# Varying a nanobody against a biotin carboxyl carrier protein

The target is the biotin carboxyl carrier protein subunit of acetyl-CoA carboxylase from a Bacteroidales bacterium, and the binder is a nanobody. All structures and binding outcomes here come from computation, not experiment.

Target sequence: MEDQFNVNDQEQFVDFVIDNDVYRTTLNKTYKKRKPYEPHNPKKITSFMPGTIQEVFVAPGQEVTATTVLCILEAMKMKNLIFPPYNGVIKAINVTSGQMVPKNFVLIELE

Starting nanobody: DVQLQASGGGSVQAGGSLRLSCVASQNISNFLVAGWYRQVPGSQRERVALIQSDSTNFAGSVEGRFTISRDNAKNSIYLQMNNLKPEDSAVYYCRALSTNDYWGQGTQVTVSS

The two are predicted to dock like this:
Amino acid sequence: MEDQFNVNDQEQFVDFVIDNDVYRTTLNKTYKKRKPYEPHNPKKITSFMPGTIQEVFVAPGQEVTATTVLCILEAMKMKNLIFPPYNGVIKAINVTSGQMVPKNFVLIELE
Amino acid sequence: DVQLQASGGGSVQAGGSLRLSCVASQNISNFLVAGWYRQVPGSQRERVALIQSDSTNFAGSVEGRFTISRDNAKNSIYLQMNNLKPEDSAVYYCRALSTNDYWGQGTQVTVSS
């Protein structure tokens, strides 16, 4: 039950990445189970932490740039503005206002 | 901080037009998202129009009848409402989003048959 995006070692787990998933596999003396890593898809914009989608500002077919606010992810009373990682066109919106999402949920997809 | 002042509401017959204005007390060039929302008593506030840079989005019920624009030199955001219908009657609120989320006090639009 594992995907391979980790950088090298067998490892219990390592903090990763933001824009792209980094992976790392290692076994060490306090080995722990690792959940499989899913390959990073740069066209899929995911939540970086659990939270509630407060509002979505874009629609399918819309051209977006690095300064376009896609949506607001509210976590722990903080509003987090979600921007696209690069210019693109919105393919799909997988969330609605008021929806609670876990970490790594696919919020919005670019074409 | 920033104050938004909405104006331009009023009473008009169906088929008429109104232009709403929202003036910010400070420079609006840093606003990432601006827009207009409306609310009738007893309902949730609904989004009417958004503007980000050059992109605009509209609620389906007003598409083709309303336009939104901004004038950074006048620190203003406008909603042009054409071919008004009774179901457009509501209090209209402007909104601007930057590092903070700002709302105007609202302006009443009443459209009679």
């Amino acid at each position: 039950m594992e995907d391979q995006f980790n950088v090298n070692d067998q490892e219990q787990f390592v903090d990763f990445v933001i824009d792209n998933d980094v992976y790392r596999t290692t076994l060490n003396k306090t080995y722990k189970k690792r959940k499989p890593y899913e390959p990073h898809n740069p066209k899929k914009i995911t939540s970086f932490m659990p939270g509630t989608i407060q509002e979505v500002f874009v629609a399918p077919g819309q051209e977006v740039t690095a300064t376009t606010v896609l949506c607001i992810l509210e976590a722990m009373k903080m509003k987090n503005l979600i921007f696209p990682p690069y210019n693109g066109v919105i393919k799909a919106i997988n969330v609605t206002s008021g929806q609670m999402v876990p970490k790594n949920f696919v919020l919005i997809e670019l074409e | 901080d920033v104050q938004l002042q909405a104006s331009g509401g009023g009473s008009v017959q169906a088929g008429g037009s109104l232009r709403l204005s929202c003036v910010a007390s400070q420079n609006i060039s840093n606003f990432l998202v601006a827009g207009w929302y409306r609310q009738v008593p007893g309902s949730q506030r609904e989004r009417v129009a958004l503007i980000q840079s050059d992109s605009t989005n509209f609620a389906g019920s007003v598409e083709g009848r309303f336009t939104i624009s901004r004038d950074n030199a006048k620190n203003s955001i406008y909603l042009q409402m054409n071919n008004l219908k009774p179901e457009d009657s509501a209090v209209y609120y402007c909104r601007a989003l930057s590092t903070n989320d700002y709302w105007g006090q609202g302006t009443q639009v009443t459209v009679s048959s």

Numbering is sequential along each chain, with no antibody scheme. The nanobody's Leu32 and Val33 (CDR1), Leu50 (CDR2) and Leu97 (CDR3) cover a hydrophobic patch formed by the target's Phe57, Val69 and Phe83. Its Gln52 (CDR2) lies against target Thr68 and Val69, hydrogen-bonding to the latter's backbone.

The target's Glu55 takes a hydrogen bond from framework Tyr37 and salt bridges from framework Arg47 and CDR3 Arg95, while the target's Lys79 pairs with CDR3 Asp101. Each variant makes replacements in the incumbent, the best nanobody so far, and is compared with it.

## Variant 1

Ser53 to Glu, Arg95 to Pro and Asp101 to Ala rank far worse. No reliable pose emerges. Ser53 in CDR2 has no stable contact to lose, but the CDR3 replacements remove the charges that pair with target Glu55 and Lys79, a likely cost.

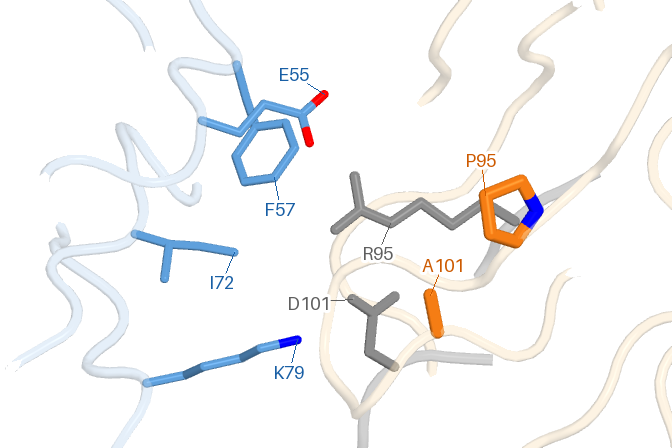
Arg95 to Pro and Asp101 to Ala with target Glu55 and Lys79; old side chains are gray, new ones orange and target residues blue. Throughout, dashed lines are the polar contacts of just the one model drawn; some don't hold up in repeat predictions, and the text doesn't count them.

## Variant 2

With Arg95 to Asn, Leu97 to Phe and Asp101 to Arg, predicted affinity is lower. Asn95 loses the salt bridge to target Glu55, and Arg101 takes it up instead of pairing with target Lys79. Phe97 adds contact with target Ile72, which apparently does not compensate.

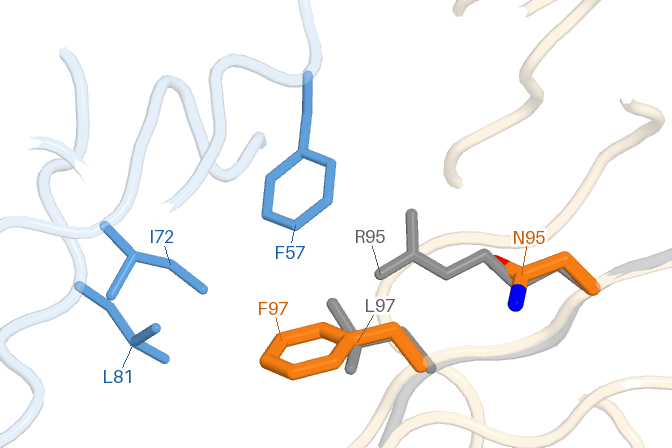
Leu97 to Phe and Arg95 to Asn with target Phe57, Ile72 and Leu81.

## Variant 3

Val33 to Ile, Gln52 to Trp and Ser55 to His give a much lower predicted affinity. The model cannot place this nanobody with confidence. All three side chains grow, and the first two may crowd the surface around target Val69.

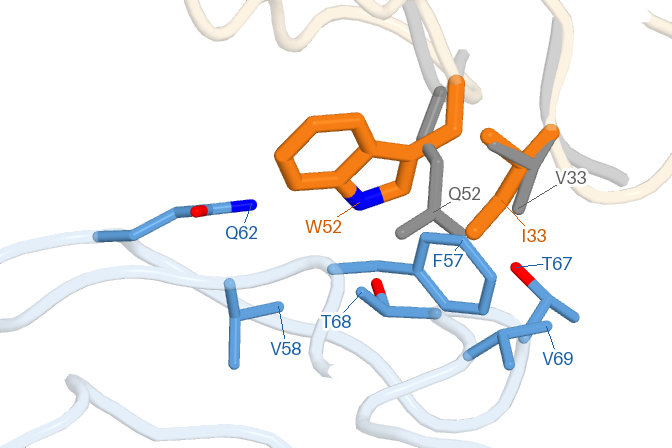
Gln52 to Trp and Val33 to Ile with target Phe57, Thr68 and Val69.

## Variant 4

Combining Leu32 to Ile, Gln52 to Met and Arg95 to Ser ranks far worse. The pose is uncertain, so only chemistry can suggest why: methionine lacks the amide suited to the target's Val69 backbone, and serine has no charge for target Glu55.

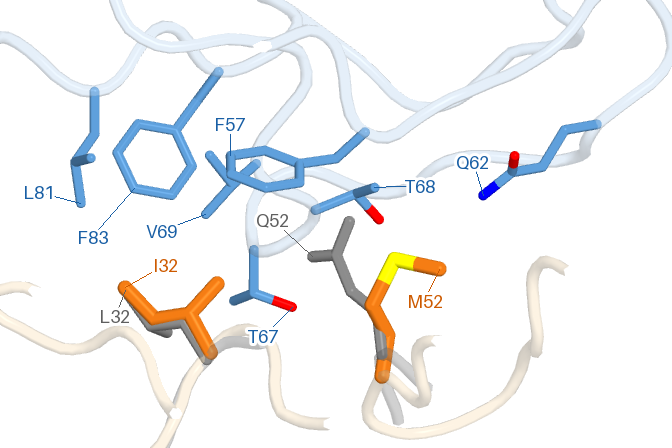
Gln52 to Met and Leu32 to Ile with target Thr68, Val69 and Phe83.

## Variant 5

Val33 to Met, Ser55 to Val and Leu97 to Phe lower the predicted affinity. Met33 keeps target Phe57 but loses Val69, while Phe97 leaves target Phe57 for Ile72 and Leu81. Val55 in CDR2 settles against target Gln62. Larger hydrophobic side chains seem to redistribute the packing without improving it.

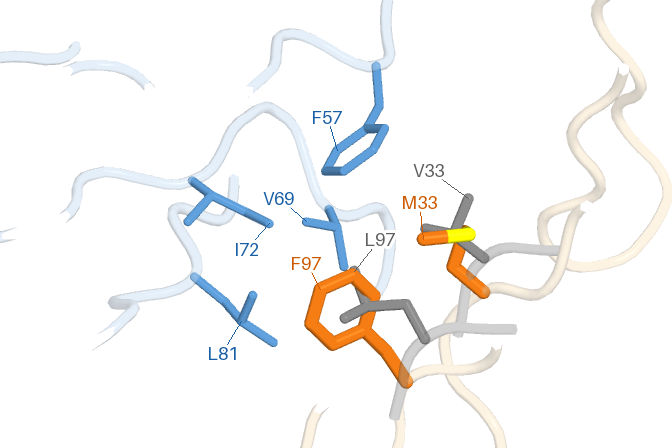
Leu97 to Phe and Val33 to Met with target Phe57, Val69, Ile72 and Leu81.

## Variant 6

The variant with Leu50 to Phe, Gln52 to Asn and Leu97 to Trp ranks worse. Asn52 preserves glutamine's contacts, Phe50 extends to target Glu55, and Trp97 reaches target Gln54 and Ile72. However, the nanobody's Arg47 loses its bonds to target Glu55 and the Val56 backbone, perhaps displaced by the added bulk.

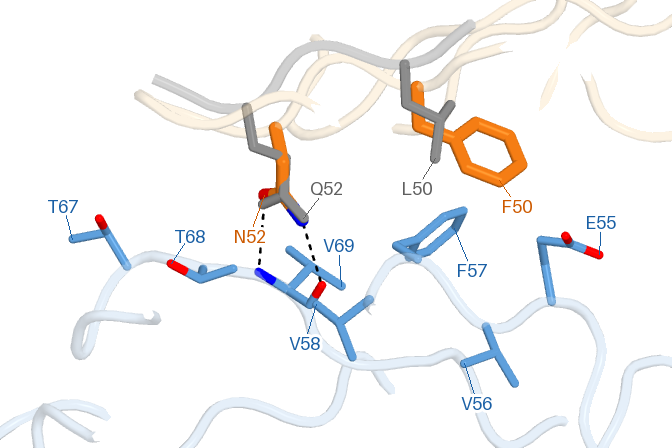
Gln52 to Asn and Leu50 to Phe with target Glu55, Phe57 and Val69.

## Variant 7

Predicted affinity is far lower with Val33 to Leu, Asn57 to Tyr and Arg95 to Asn. There is no dependable pose to inspect. Asn57 in CDR2 only grazes the target, so suspicion falls more on the enlarged residue 33 and the missing salt bridge to target Glu55.

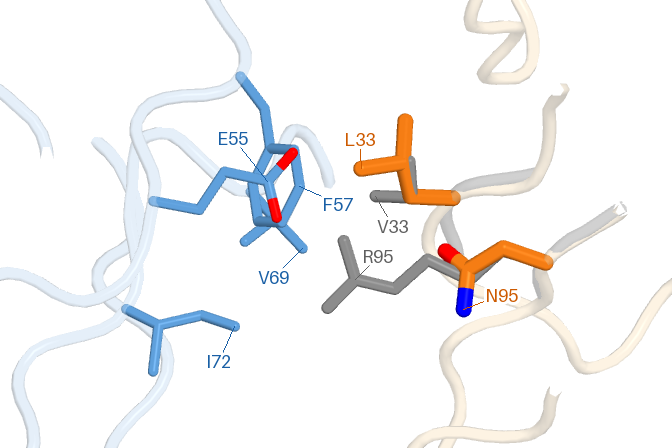
Val33 to Leu and Arg95 to Asn with target Glu55, Phe57 and Val69.

## Variant 8

Gln52 to Phe, Leu97 to Asn and Asp101 to Asn rank much worse. The docking is unresolved, but each replacement removes something plausibly useful: an amide by the target's Val69 backbone, hydrophobic cover for its Phe57, and the charge opposite its Lys79.

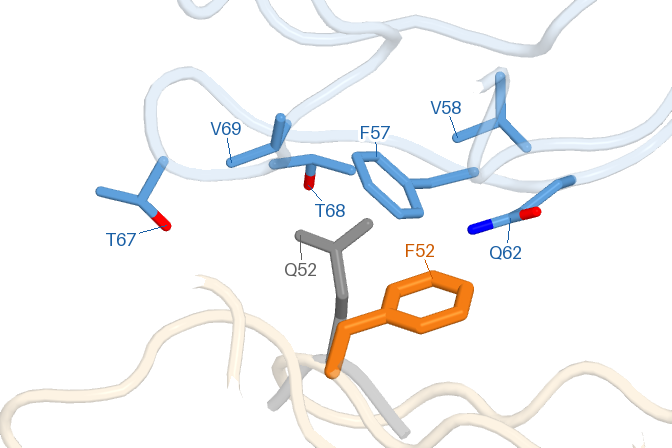
Gln52 to Phe with target Phe57, Thr68 and Val69.

## Variant 9

With Leu32 to Tyr, Ser55 to Lys and Thr56 to Ile, predicted affinity is higher. Tyr32 keeps target Val69 and Phe83 and adds Leu81, although the nanobody's Val33 slips off target Val69. In CDR2, Lys55 only brushes target Gln62 and Glu63, and residue 56 has no lasting contact before or after.

The ring's wider coverage is the likeliest explanation, though it is not tested alone. All three replacements carry forward in the new incumbent.

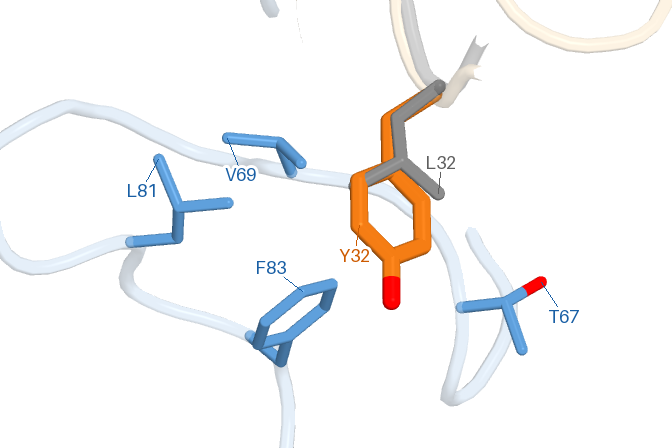
Leu32 to Tyr with target Val69, Leu81 and Phe83.

## Variant 10

Val33 to Met, Lys55 to Arg and Arg95 to Tyr rank far worse. Met33 reaches target Val69 and Arg55 meets target Gln62, but Tyr95 gives up the salt bridge to target Glu55. That bridge seems worth keeping even though it places arginine near the like-charged target Lys79.

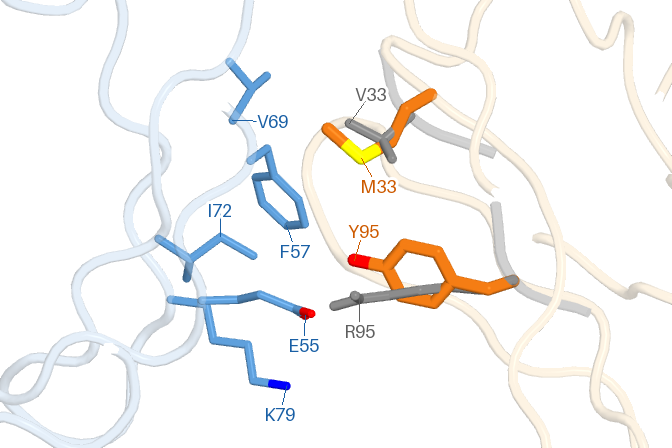
Arg95 to Tyr and Val33 to Met with target Glu55, Phe57, Val69 and Lys79.

## Variant 11

After Val33 to Tyr, Leu97 to Met and Thr99 to Gln, predicted affinity is much lower. Tyr33 touches only target Phe57, as valine does, and Gln99 in CDR3 remains marginal. Met97 trades target Phe57 and Leu81 for Ile72, which may leave the hydrophobic patch less well covered.

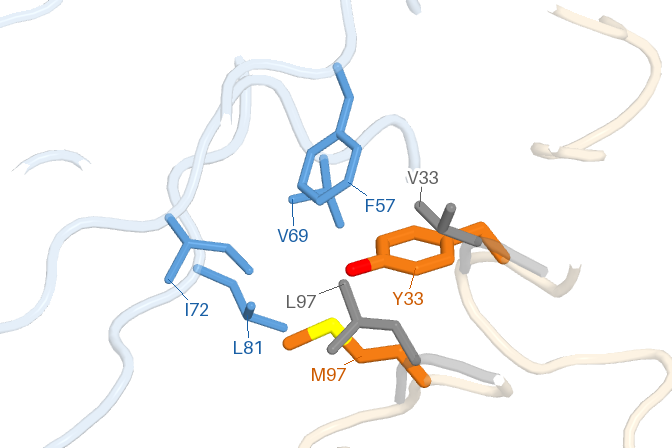
Leu97 to Met and Val33 to Tyr with target Phe57, Ile72 and Leu81.

## Variant 12

Tyr32 to Arg, Leu97 to Ile and Ser98 to Thr rank worse. The two conservative CDR3 replacements keep their contacts. Arg32 still lies on target Val69 and Phe83 but loses Leu81, and its charge probably suits this nonpolar surface less than a ring does.

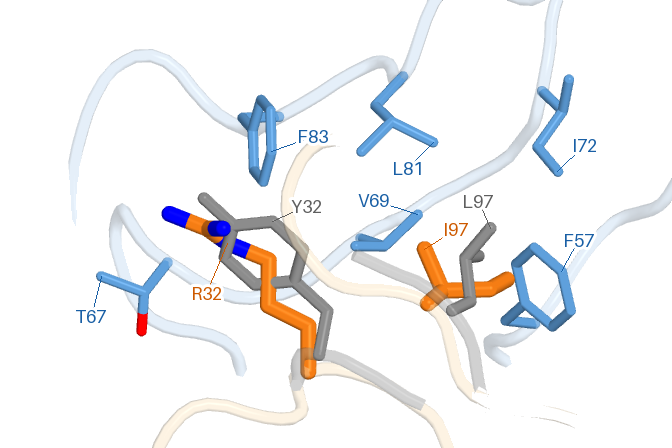
Tyr32 to Arg and Leu97 to Ile with target Val69, Leu81 and Phe83.

## Variant 13

Gln52 to Asn, Lys55 to Ser and Asn57 to Met raise the predicted affinity. The pose shifts. Asn52 packs less than glutamine but keeps the hydrogen bond to the target's Val69 backbone, and the restored Ser55 hydrogen-bonds to target Gln62. Met57 remains peripheral.

The nanobody's Ser53 now hydrogen-bonds to target Thr67, and its Val33 regains target Val69. Shorter side chains may let CDR2 seat better, although Asn52 also appears in the lower-ranked variant 6 and cannot take sole credit. This variant becomes the incumbent.

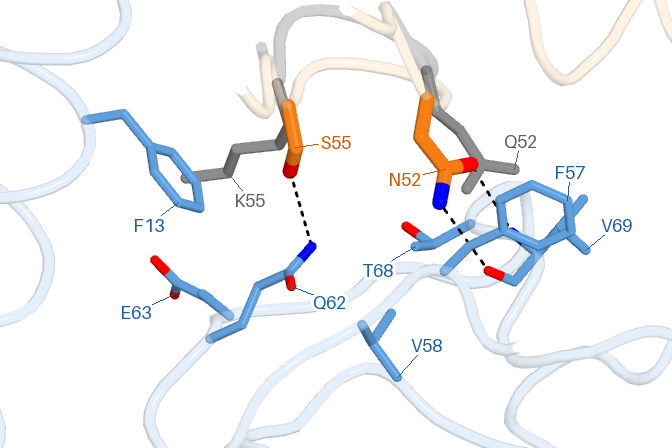
Gln52 to Asn and Lys55 to Ser with target Gln62, Thr68 and Val69.

## Variant 14

With Asn52 to Tyr, Met57 to Val and Leu97 to Phe, the nanobody ranks far worse. No convincing pose forms. Rings may fit poorly where asparagine meets the target's Val69 backbone and where leucine nestles among target Phe57, Ile72 and Leu81.

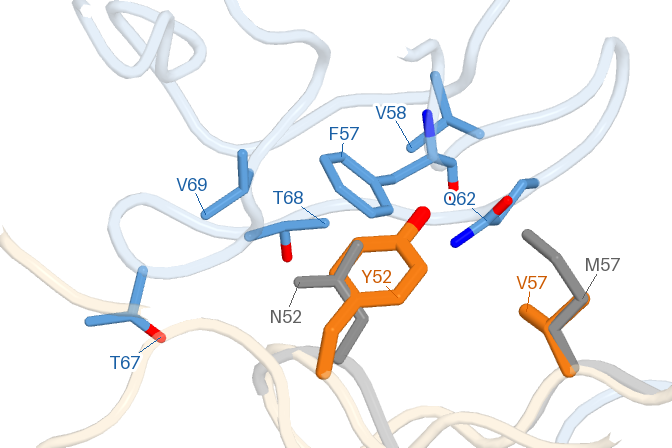
Asn52 to Tyr and Met57 to Val with target Phe57, Thr68 and Val69.

## Variant 15

Leu50 to Asn, Asn52 to Phe and Phe58 to Asn give a lower predicted affinity. In a shifted pose, Asn50 scarcely reaches target Phe57, and Phe52 exchanges its backbone hydrogen bond for packing on target Phe57, Val58 and Thr68. Residue 58 of CDR2 stays clear of the target. The nanobody's Asp54 gains hydrogen bonds to target Thr65 and Thr68, but its Ser53 loses its hold, and the exchange appears unfavorable.

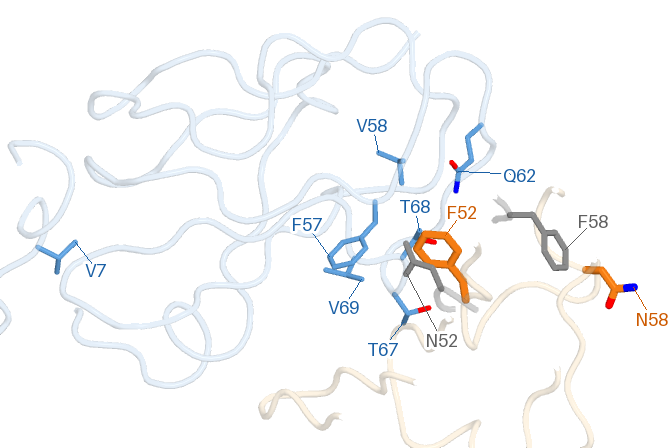
Asn52 to Phe and Phe58 to Asn with target Phe57, Val58 and Thr68.

## Variant 16

Ser53 to Asp, Ser98 to Asn and Thr99 to Tyr leave predicted affinity about the same. As the pose shifts, Asp53 keeps serine's hydrogen bond to target Thr67 and adds others to Thr65 and Thr68, while both CDR3 positions stay peripheral. The contacts do not explain why nothing is gained, and the incumbent stays.

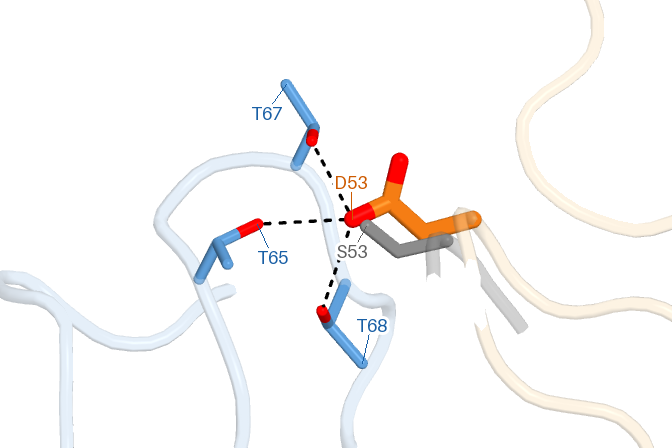
Ser53 to Asp with target Thr65, Thr67 and Thr68.

## The resulting design

Variant 13 is the best overall, ranking far better than the start, with a confidently modelled interface. It differs by Leu32 to Tyr, Gln52 to Asn, Thr56 to Ile and Asn57 to Met.

Final nanobody: DVQLQASGGGSVQAGGSLRLSCVASQNISNFYVAGWYRQVPGSQRERVALINSDSIMFAGSVEGRFTISRDNAKNSIYLQMNNLKPEDSAVYYCRALSTNDYWGQGTQVTVSS

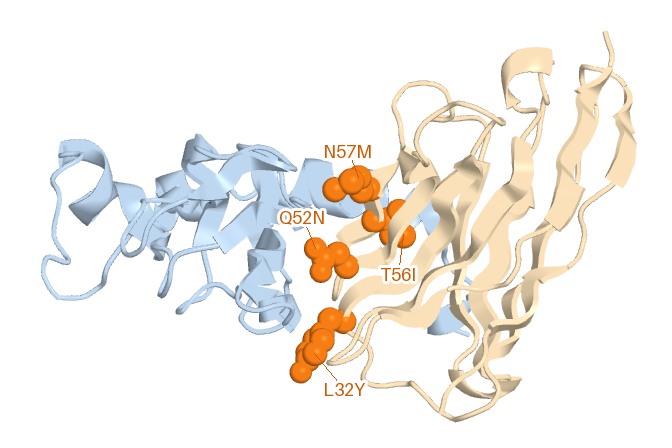
The whole final complex, with the target pale blue, the nanobody pale orange and side chains that differ from the start as orange spheres.

## What this target wants

The predictions favor fitted hydrophobic packing flanked by polar anchors. Because replacements come in groups, each position's role is an inference.

On the nanobody, Val33, Leu50 and Leu97 supply compact aliphatic cover around target Phe57, while the aromatic Tyr32 spans target Val69, Leu81 and Phe83. Tyr37, Arg47 and Arg95 hold target Glu55, and Asp101 answers target Lys79. In CDR2, an amide at 52 suits the target's Val69 backbone, and small polar side chains at 53 and 55 suit its Thr67 and Gln62.

The predictions argue against enlarging nanobody residue 33, putting a ring at 52, replacing Leu50 or Leu97, or giving up either CDR3 charge: every variant that does so ranks worse, even when it gains contacts elsewhere.